The target, a response regulator transcription factor from an unclassified Streptomyces: MDLENGGSGQGGEQFVSMLTPRERQVLNGIKEGYSNRMVGRVLGISECTVKVHLHSIFIKLGATSRTEAVVAGIRSGCISLH

The starting minibinder: QKKKKKNYYIIMLIFKILKPKLKEEAKEIKKSVGDDDDDDDELDQIITQLFIKYVKSNPELEKLFKEVVDD

This is the structural model for those sequences.
Amino acid sequence: MDLENGGSGQGGEQFVSMLTPRERQVLNGIKEGYSNRMVGRVLGISECTVKVHLHSIFIKLGATSRTEAVVAGIRSGCISLH
Amino acid sequence: QKKKKKNYYIIMLIFKILKPKLKEEAKEIKKSVGDDDDDDDELDQIITQLFIKYVKSNPELEKLFKEVVDD
């Protein structure tokens, strides 16, 4: 048994596991390269609402850019690379 | 495991190294399509698209992503 990620890493994993189903859908669209507008069209929500979801995603994943959010989401299992 | 944390760090380091090049390419794409929006979110979107495309075209990077997730 190997706990070399340390206890502090558990907090980060807990934050990532708190992505809502809608936040995961938004992040997946971002990974696919969709604009905020296109994500909104696909999900039936406004572009403004998509931006609100992205802001929440960034906070939960500790990301400062769309790319960081996508990579962190893939690491946590919230979305997949493919 | 240490391997998963190391692989994630390597991926982020690779992105940081590539980011200036991806940013330059994203600016050219944004300019060529006539997008005059000064929203940094659109540039960030293009950078992300280019990075993911690069990862998908590079088997070694895909392997790193798979090793981060699949355990």

The site centred on the target helix running from Arg66 to Ser76, flanked by the Gly33 to Ser35 loop and by Leu81 and His82. Binder Tyr8, Ile11, Met12 and Phe65 gathered around target Val71, while binder Phe15, Thr48 and Phe51 met target Thr67. Asp41, Asp44 and Gln45, on the binder's second helix, faced target Arg66. Nothing was measured experimentally; all structures and binding effects were computational predictions.

The first candidate, with p.Asp41Tyr, p.Ile47Thr and p.Gln49His, was predicted to be a weaker binder than the starting design. His49 found a hydrogen bond to the backbone of target Glu32, but Tyr41 gave up the aspartate's hydrogen bond to target Asn36 and salt bridge to Arg66. That lost charge pairing may have outweighed the new bond.

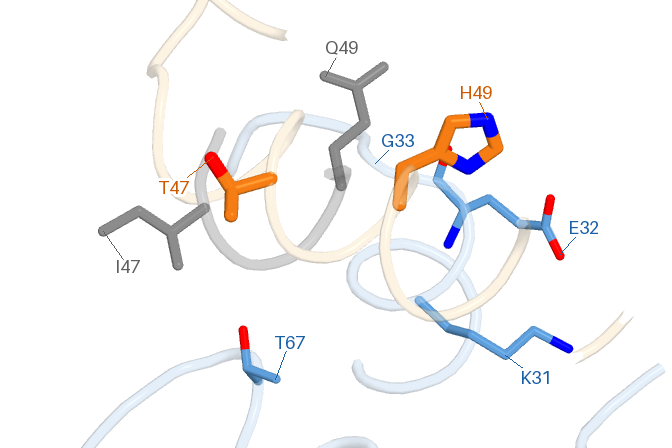
Substitutions p.Gln49His and p.Ile47Thr, old side chains gray and new ones orange, with target Lys31, Glu32, Gly33 and Thr67 in blue. The close-ups each come from a single predicted structure, whose polar contacts are dashed; some don't hold up in repeat predictions, and the text doesn't count them.

Combining p.Asp41Gln, p.Phe51Leu, p.Ile52Trp and p.Val68Thr was expected to weaken binding greatly. The binder could not be placed reliably, so its new contacts were unknown. Position 41 again lost its charge, and tryptophan may have been too bulky where Ile52 had rested on target Val70.

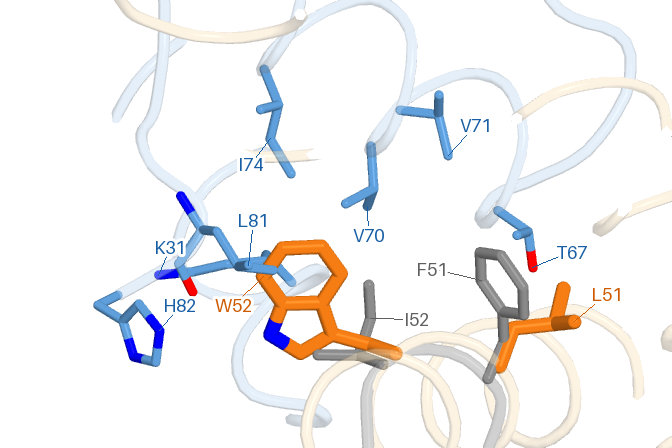
Substitutions p.Ile52Trp and p.Phe51Leu laid onto the earlier pose, near target Thr67, Val70 and Leu81.

For p.Lys5Asp, p.Asp44Asn and p.Ile47Ala, the computed verdict was a large loss, with no dependable binding arrangement. Of these residues, only Asp44 had been firmly engaged, lying against target Ser65 and Arg66 and hydrogen-bonding to the latter's backbone.

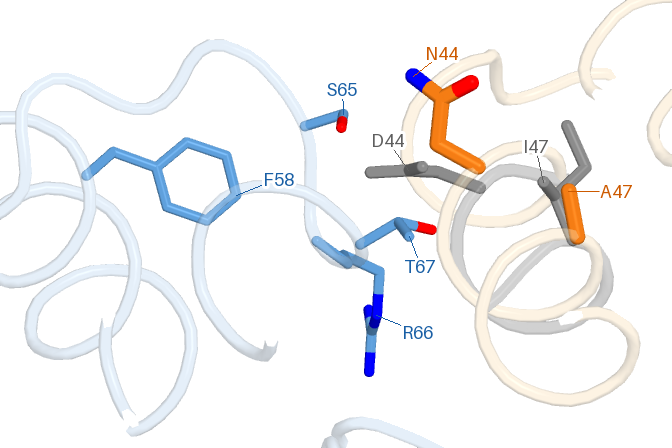
Substitutions p.Asp44Asn and p.Ile47Ala on the earlier pose, with target Phe58, Ser65, Arg66 and Thr67.

The candidate carrying p.Lys3Phe, p.Asp44Ser, p.Ile46Leu and p.Asp71Gln was predicted to bind more strongly, and became the current lead. Where Lys3 had made no lasting contact, Phe3 lay against target Ile74 and Arg75 and formed a main-chain hydrogen bond with Arg75. Binder Tyr8 also gained a hydrogen bond to target Glu68. Ser44 only grazed target Arg66, and Leu46 and Gln71 stayed clear, so the aromatic anchor in the N-terminal loop seemed the likeliest contributor.

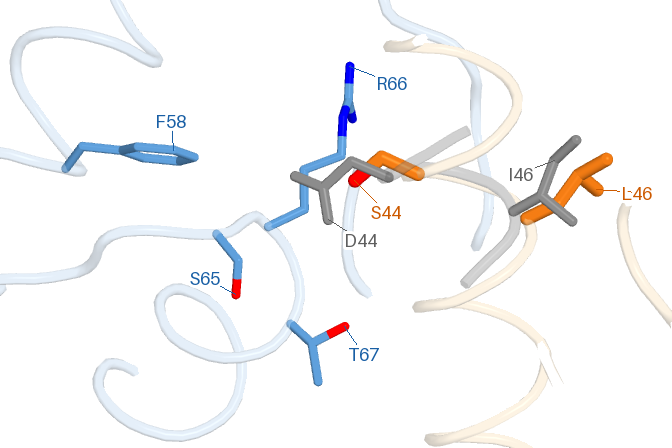
Substitutions p.Asp44Ser and p.Ile46Leu, with target Phe58, Ser65, Arg66 and Thr67.

Adding p.Glu28Lys, p.Ile47Ala and p.Gln49Ala to this lead was expected to weaken binding sharply. Position 49 shifted from target Gly33 to Glu32, while positions 28 and 47 had no steady contact before or after. Further away, binder Phe3 lost its packing on target Ile74 and its backbone bond to Arg75, suggesting an indirect effect.

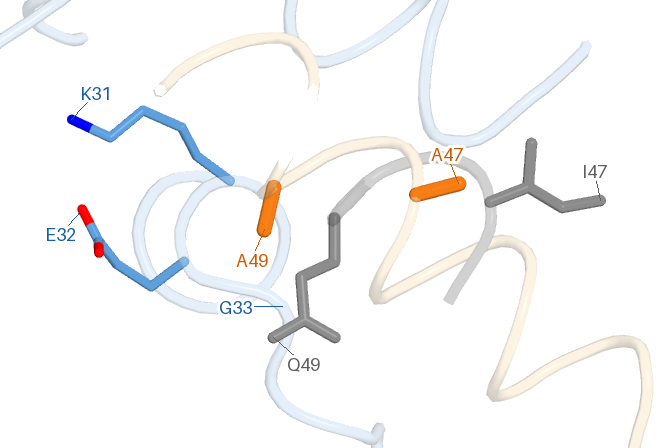
Substitutions p.Gln49Ala and p.Ile47Ala, with target Lys31, Glu32 and Gly33.

With p.Lys2Glu, p.Gln45Leu and p.Phe65Gln, the prediction was a large loss and an uncertain placement. Gln45 had hydrogen-bonded to target Arg66 and the Ile30 backbone, which a leucine side chain cannot do. Phe65 had covered target Val71, Ile74 and Leu81, a greasy patch poorly suited to glutamine. Either mismatch could have mattered.

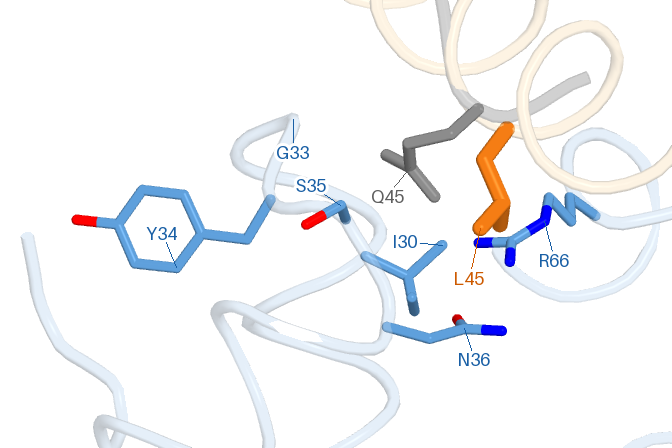
Substitution p.Gln45Leu on the earlier pose, near target Ile30, Gly33, Tyr34 and Arg66.

The p.Phe3Glu and p.Gln45Leu candidate was modelled as a far weaker binder than the current lead, again without a trustworthy pose. It kept Phe65 but removed both the aromatic anchor and the amide at position 45, so their effects could not be separated.

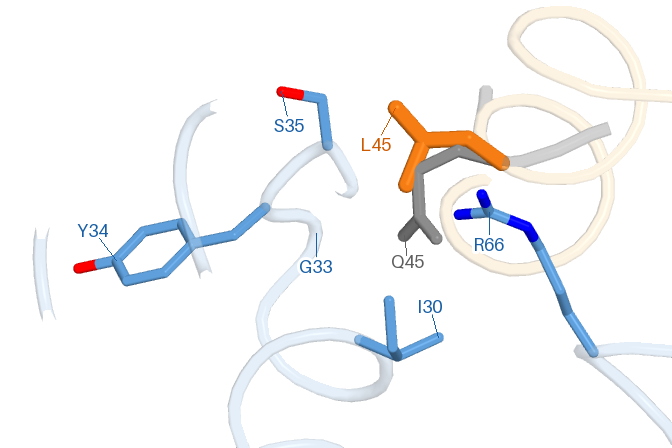
Substitution p.Gln45Leu, with target Ile30, Gly33, Tyr34, Ser35 and Arg66.

Together, p.Lys2Phe and p.Asp37Asn were expected to weaken binding substantially. Despite its like charge, Lys2 had leaned on target Arg75, as well as Ser76. Phe2 made no steady contact, and neighbouring Phe3 let go of target Ile74 and Arg75. Position 37 remained off the interface, which pointed toward a displaced N-terminal loop.

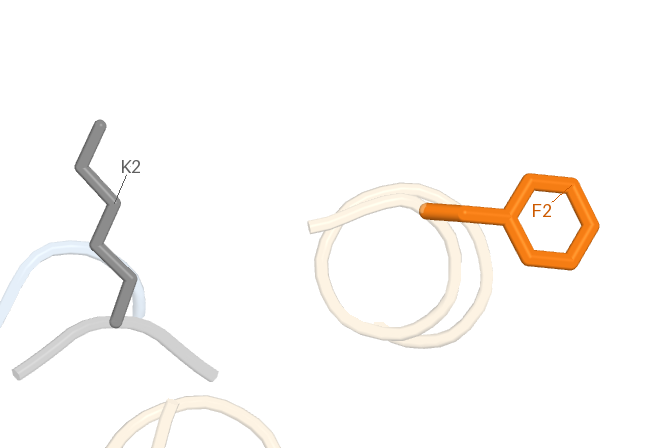
Substitution p.Lys2Phe, with the old binder laid onto the new pose and no target residue near enough to draw.

For p.Phe3Val, p.Phe15Leu and p.Phe51Met, the computed verdict was a heavy loss, and the complex was poorly defined. The substitutions stripped aromatic rings from target Ile74, Arg75 and Thr67. The replacements were still hydrophobic, so size and shape may have counted too.

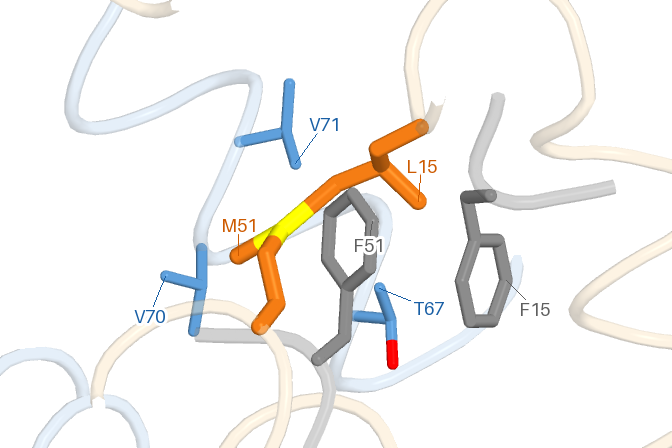
Substitutions p.Phe51Met and p.Phe15Leu, with target Thr67, Val70 and Val71.

The candidate with p.Asp37Ser and p.Ile52Leu was predicted to bind more strongly than the current lead, and replaced it. Leu52, which branches further from the backbone than isoleucine, kept target Val70 and also reached Lys31. Ser37 made no steady contact, but nearby Asp41 regained its bonds to target Asn36 and Arg66 and added a salt bridge to target Lys51. Either substitution might have helped seat the second helix.

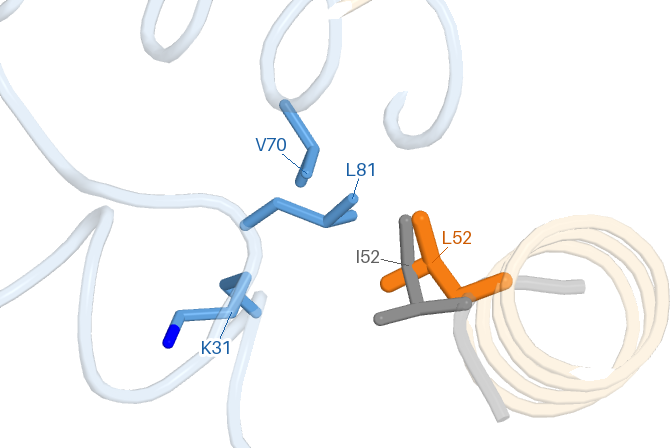
Substitution p.Ile52Leu, with target Lys31, Val70 and Leu81.

Introducing p.Phe3Trp, p.Asp41Glu, p.Gln45Thr and p.Glu62Thr was expected to weaken binding markedly. Trp3 held target Arg75 but not Ile74, and Glu41 paired with target Arg66 but not Lys51. The shorter Thr45 lost the glutamine's hydrogen bonds to the target backbone at Ile30, Gly33 and Tyr34. Thr62 dropped a hydrogen bond to target His82 and only brushed Leu81. These losses plausibly added up.

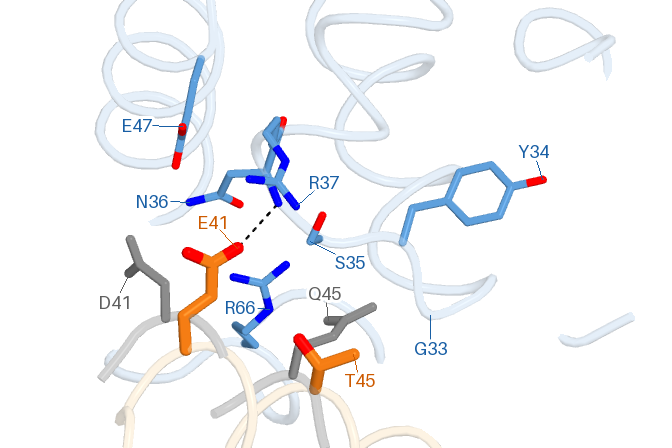
Substitutions p.Gln45Thr and p.Asp41Glu, near target Gly33, Asn36, Glu47 and Arg66.

For p.Glu42Asp, p.Gln45Asn and p.Gln49Ala, the predicted verdict was a gain, and all were carried forward. Unlike the unengaged Glu42, Asp42 touched target Ser35 and hydrogen-bonded to the Asn36 backbone. Asn45 retained an amide, bonding to target Asn36, Arg66 and the Tyr34 backbone, while Ala49 rested on target Glu32. This network apparently outweighed lost contacts with target Lys51, Val70 and Val71. Ala49 had also appeared in a much poorer candidate, so its own contribution was unclear.

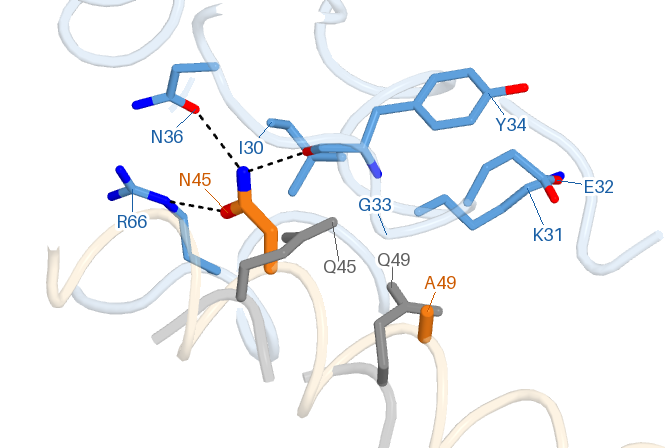
Substitutions p.Gln45Asn and p.Gln49Ala, near target Glu32, Gly33, Tyr34, Asn36 and Arg66.

The candidate bearing p.Tyr8Asn, p.Asp42Thr, p.Asn45Asp and p.Leu46Gln was modelled as far weaker than the current lead. Asn8 hydrogen-bonded to target Arg75 but surrendered the tyrosine's bond to Glu68 and its packing across Val71, Ala72 and Arg75. Thr42 disengaged, and binder Phe3 slipped off target Ile74. A new salt bridge from Asp45 to target Arg66 evidently did not compensate.

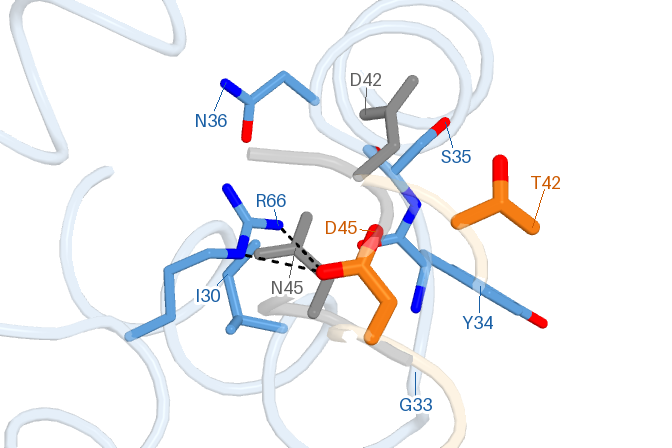
Substitutions p.Asn45Asp and p.Asp42Thr, near target Gly33, Tyr34, Ser35, Asn36 and Arg66.

The combination of p.Ile11Val, p.Ser44Asn and p.Leu52Arg was expected to weaken binding severely, and gave no reliable pose. Val11 shortened a side chain that had touched target Val71, and Arg52 put a positive charge where leucine had met target Lys31, possibly causing repulsion.

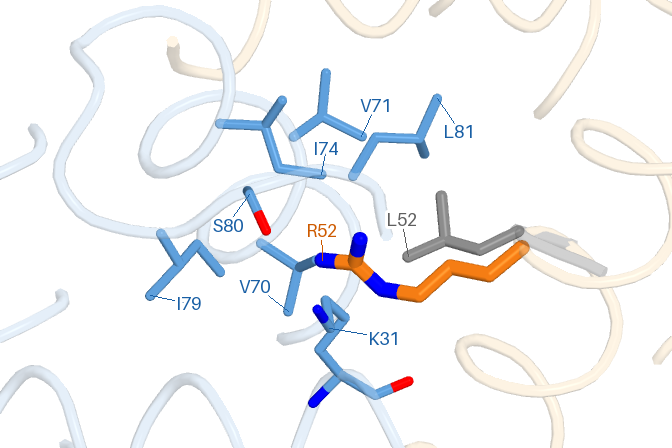
Substitution p.Leu52Arg on the earlier pose, near target Lys31, Val70, Ile74 and Leu81.

With p.Lys2Gln, p.Tyr8Trp, p.Thr48Asn and p.Leu52Gly, the computed result was a large loss, leaving the binding mode unresolved. Hydroxyls disappeared from Tyr8 and Thr48, which had hydrogen-bonded to target Glu68 and Thr67 respectively. Gly52 removed the side chain facing target Lys31 and may have loosened the binder helix.

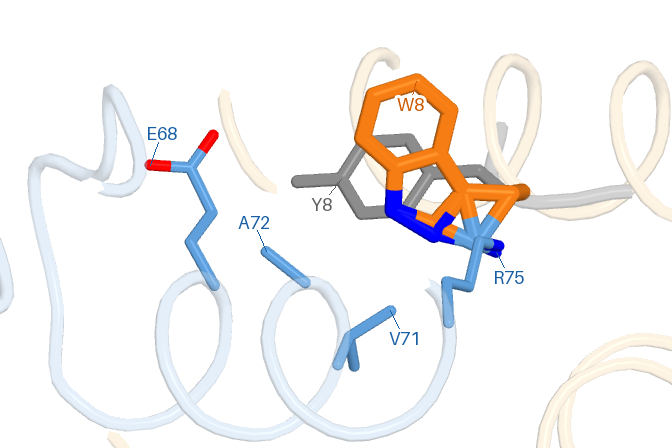
Substitution p.Tyr8Trp, with target Glu68, Val71, Ala72 and Arg75.

The p.Lys21Ser and p.Ile47Ala candidate was predicted to be a much weaker binder than the current lead. Neither position held the target before or after, so local contacts did not explain the result. Binder Lys2 left target Arg75 and Phe3 left Ile74, perhaps through a change in the binder's own fold.

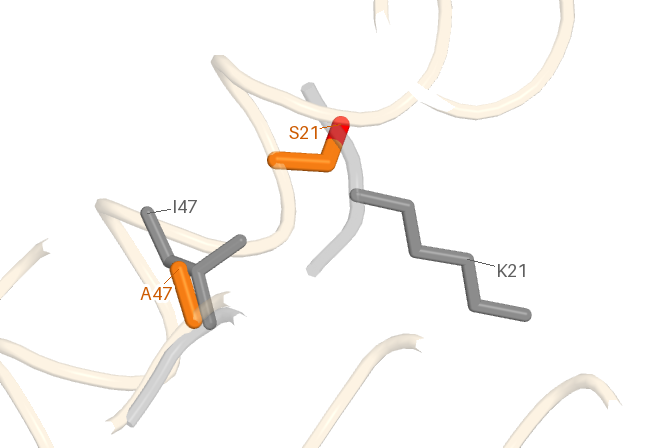
Substitutions p.Lys21Ser and p.Ile47Ala, with no target residue close enough to show.

The best design carried p.Lys3Phe, p.Asp37Ser, p.Glu42Asp, p.Asp44Ser, p.Gln45Asn, p.Ile46Leu, p.Gln49Ala, p.Ile52Leu and p.Asp71Gln, and was predicted to bind far better than the start: QKFKKKNYYIIMLIFKILKPKLKEEAKEIKKSVGDDSDDDDDLSNLITALFLKYVKSNPELEKLFKEVVDQ

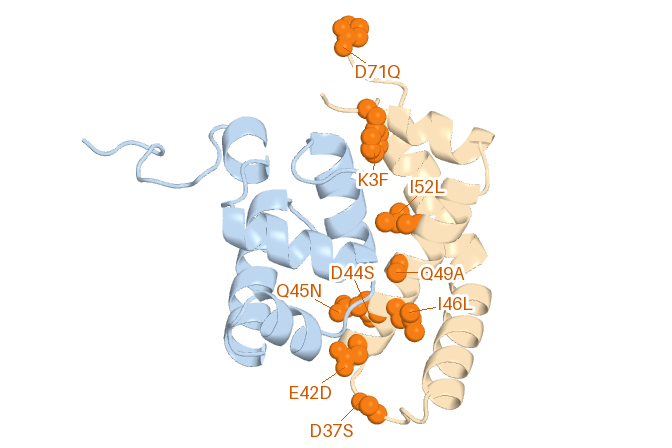
The whole final complex, target pale blue and binder pale orange, with side chains that differ from the start as orange spheres.

The predictions favored hydrophobic cover along the target helix: binder Phe3 on target Ile74 and Arg75, binder Tyr8, Ile11 and Met12 around target Val71, binder Phe15 and Phe51 on target Thr67, and binder Phe65 between target Ile74 and Leu81. Around target Arg66 and the Gly33 to Asn36 stretch, they favored polar binder residues, with aspartates at 41 and 42 and a neutral amide at 45. A hydroxyl at binder position 48, leucine at 52 and glutamate at 62 completed the preferred surface.

Substitutions always came in groups, so these individual preferences remained inferences. With that caution, the predictions argued against dislodging the binder's N-terminal loop, shrinking its interface aromatics, removing the charge at 41 or the amide at 45, and placing tryptophan, arginine or glycine at 52. They also favored keeping binder Ile47: it scarcely met the target, yet every candidate that changed it fared worse.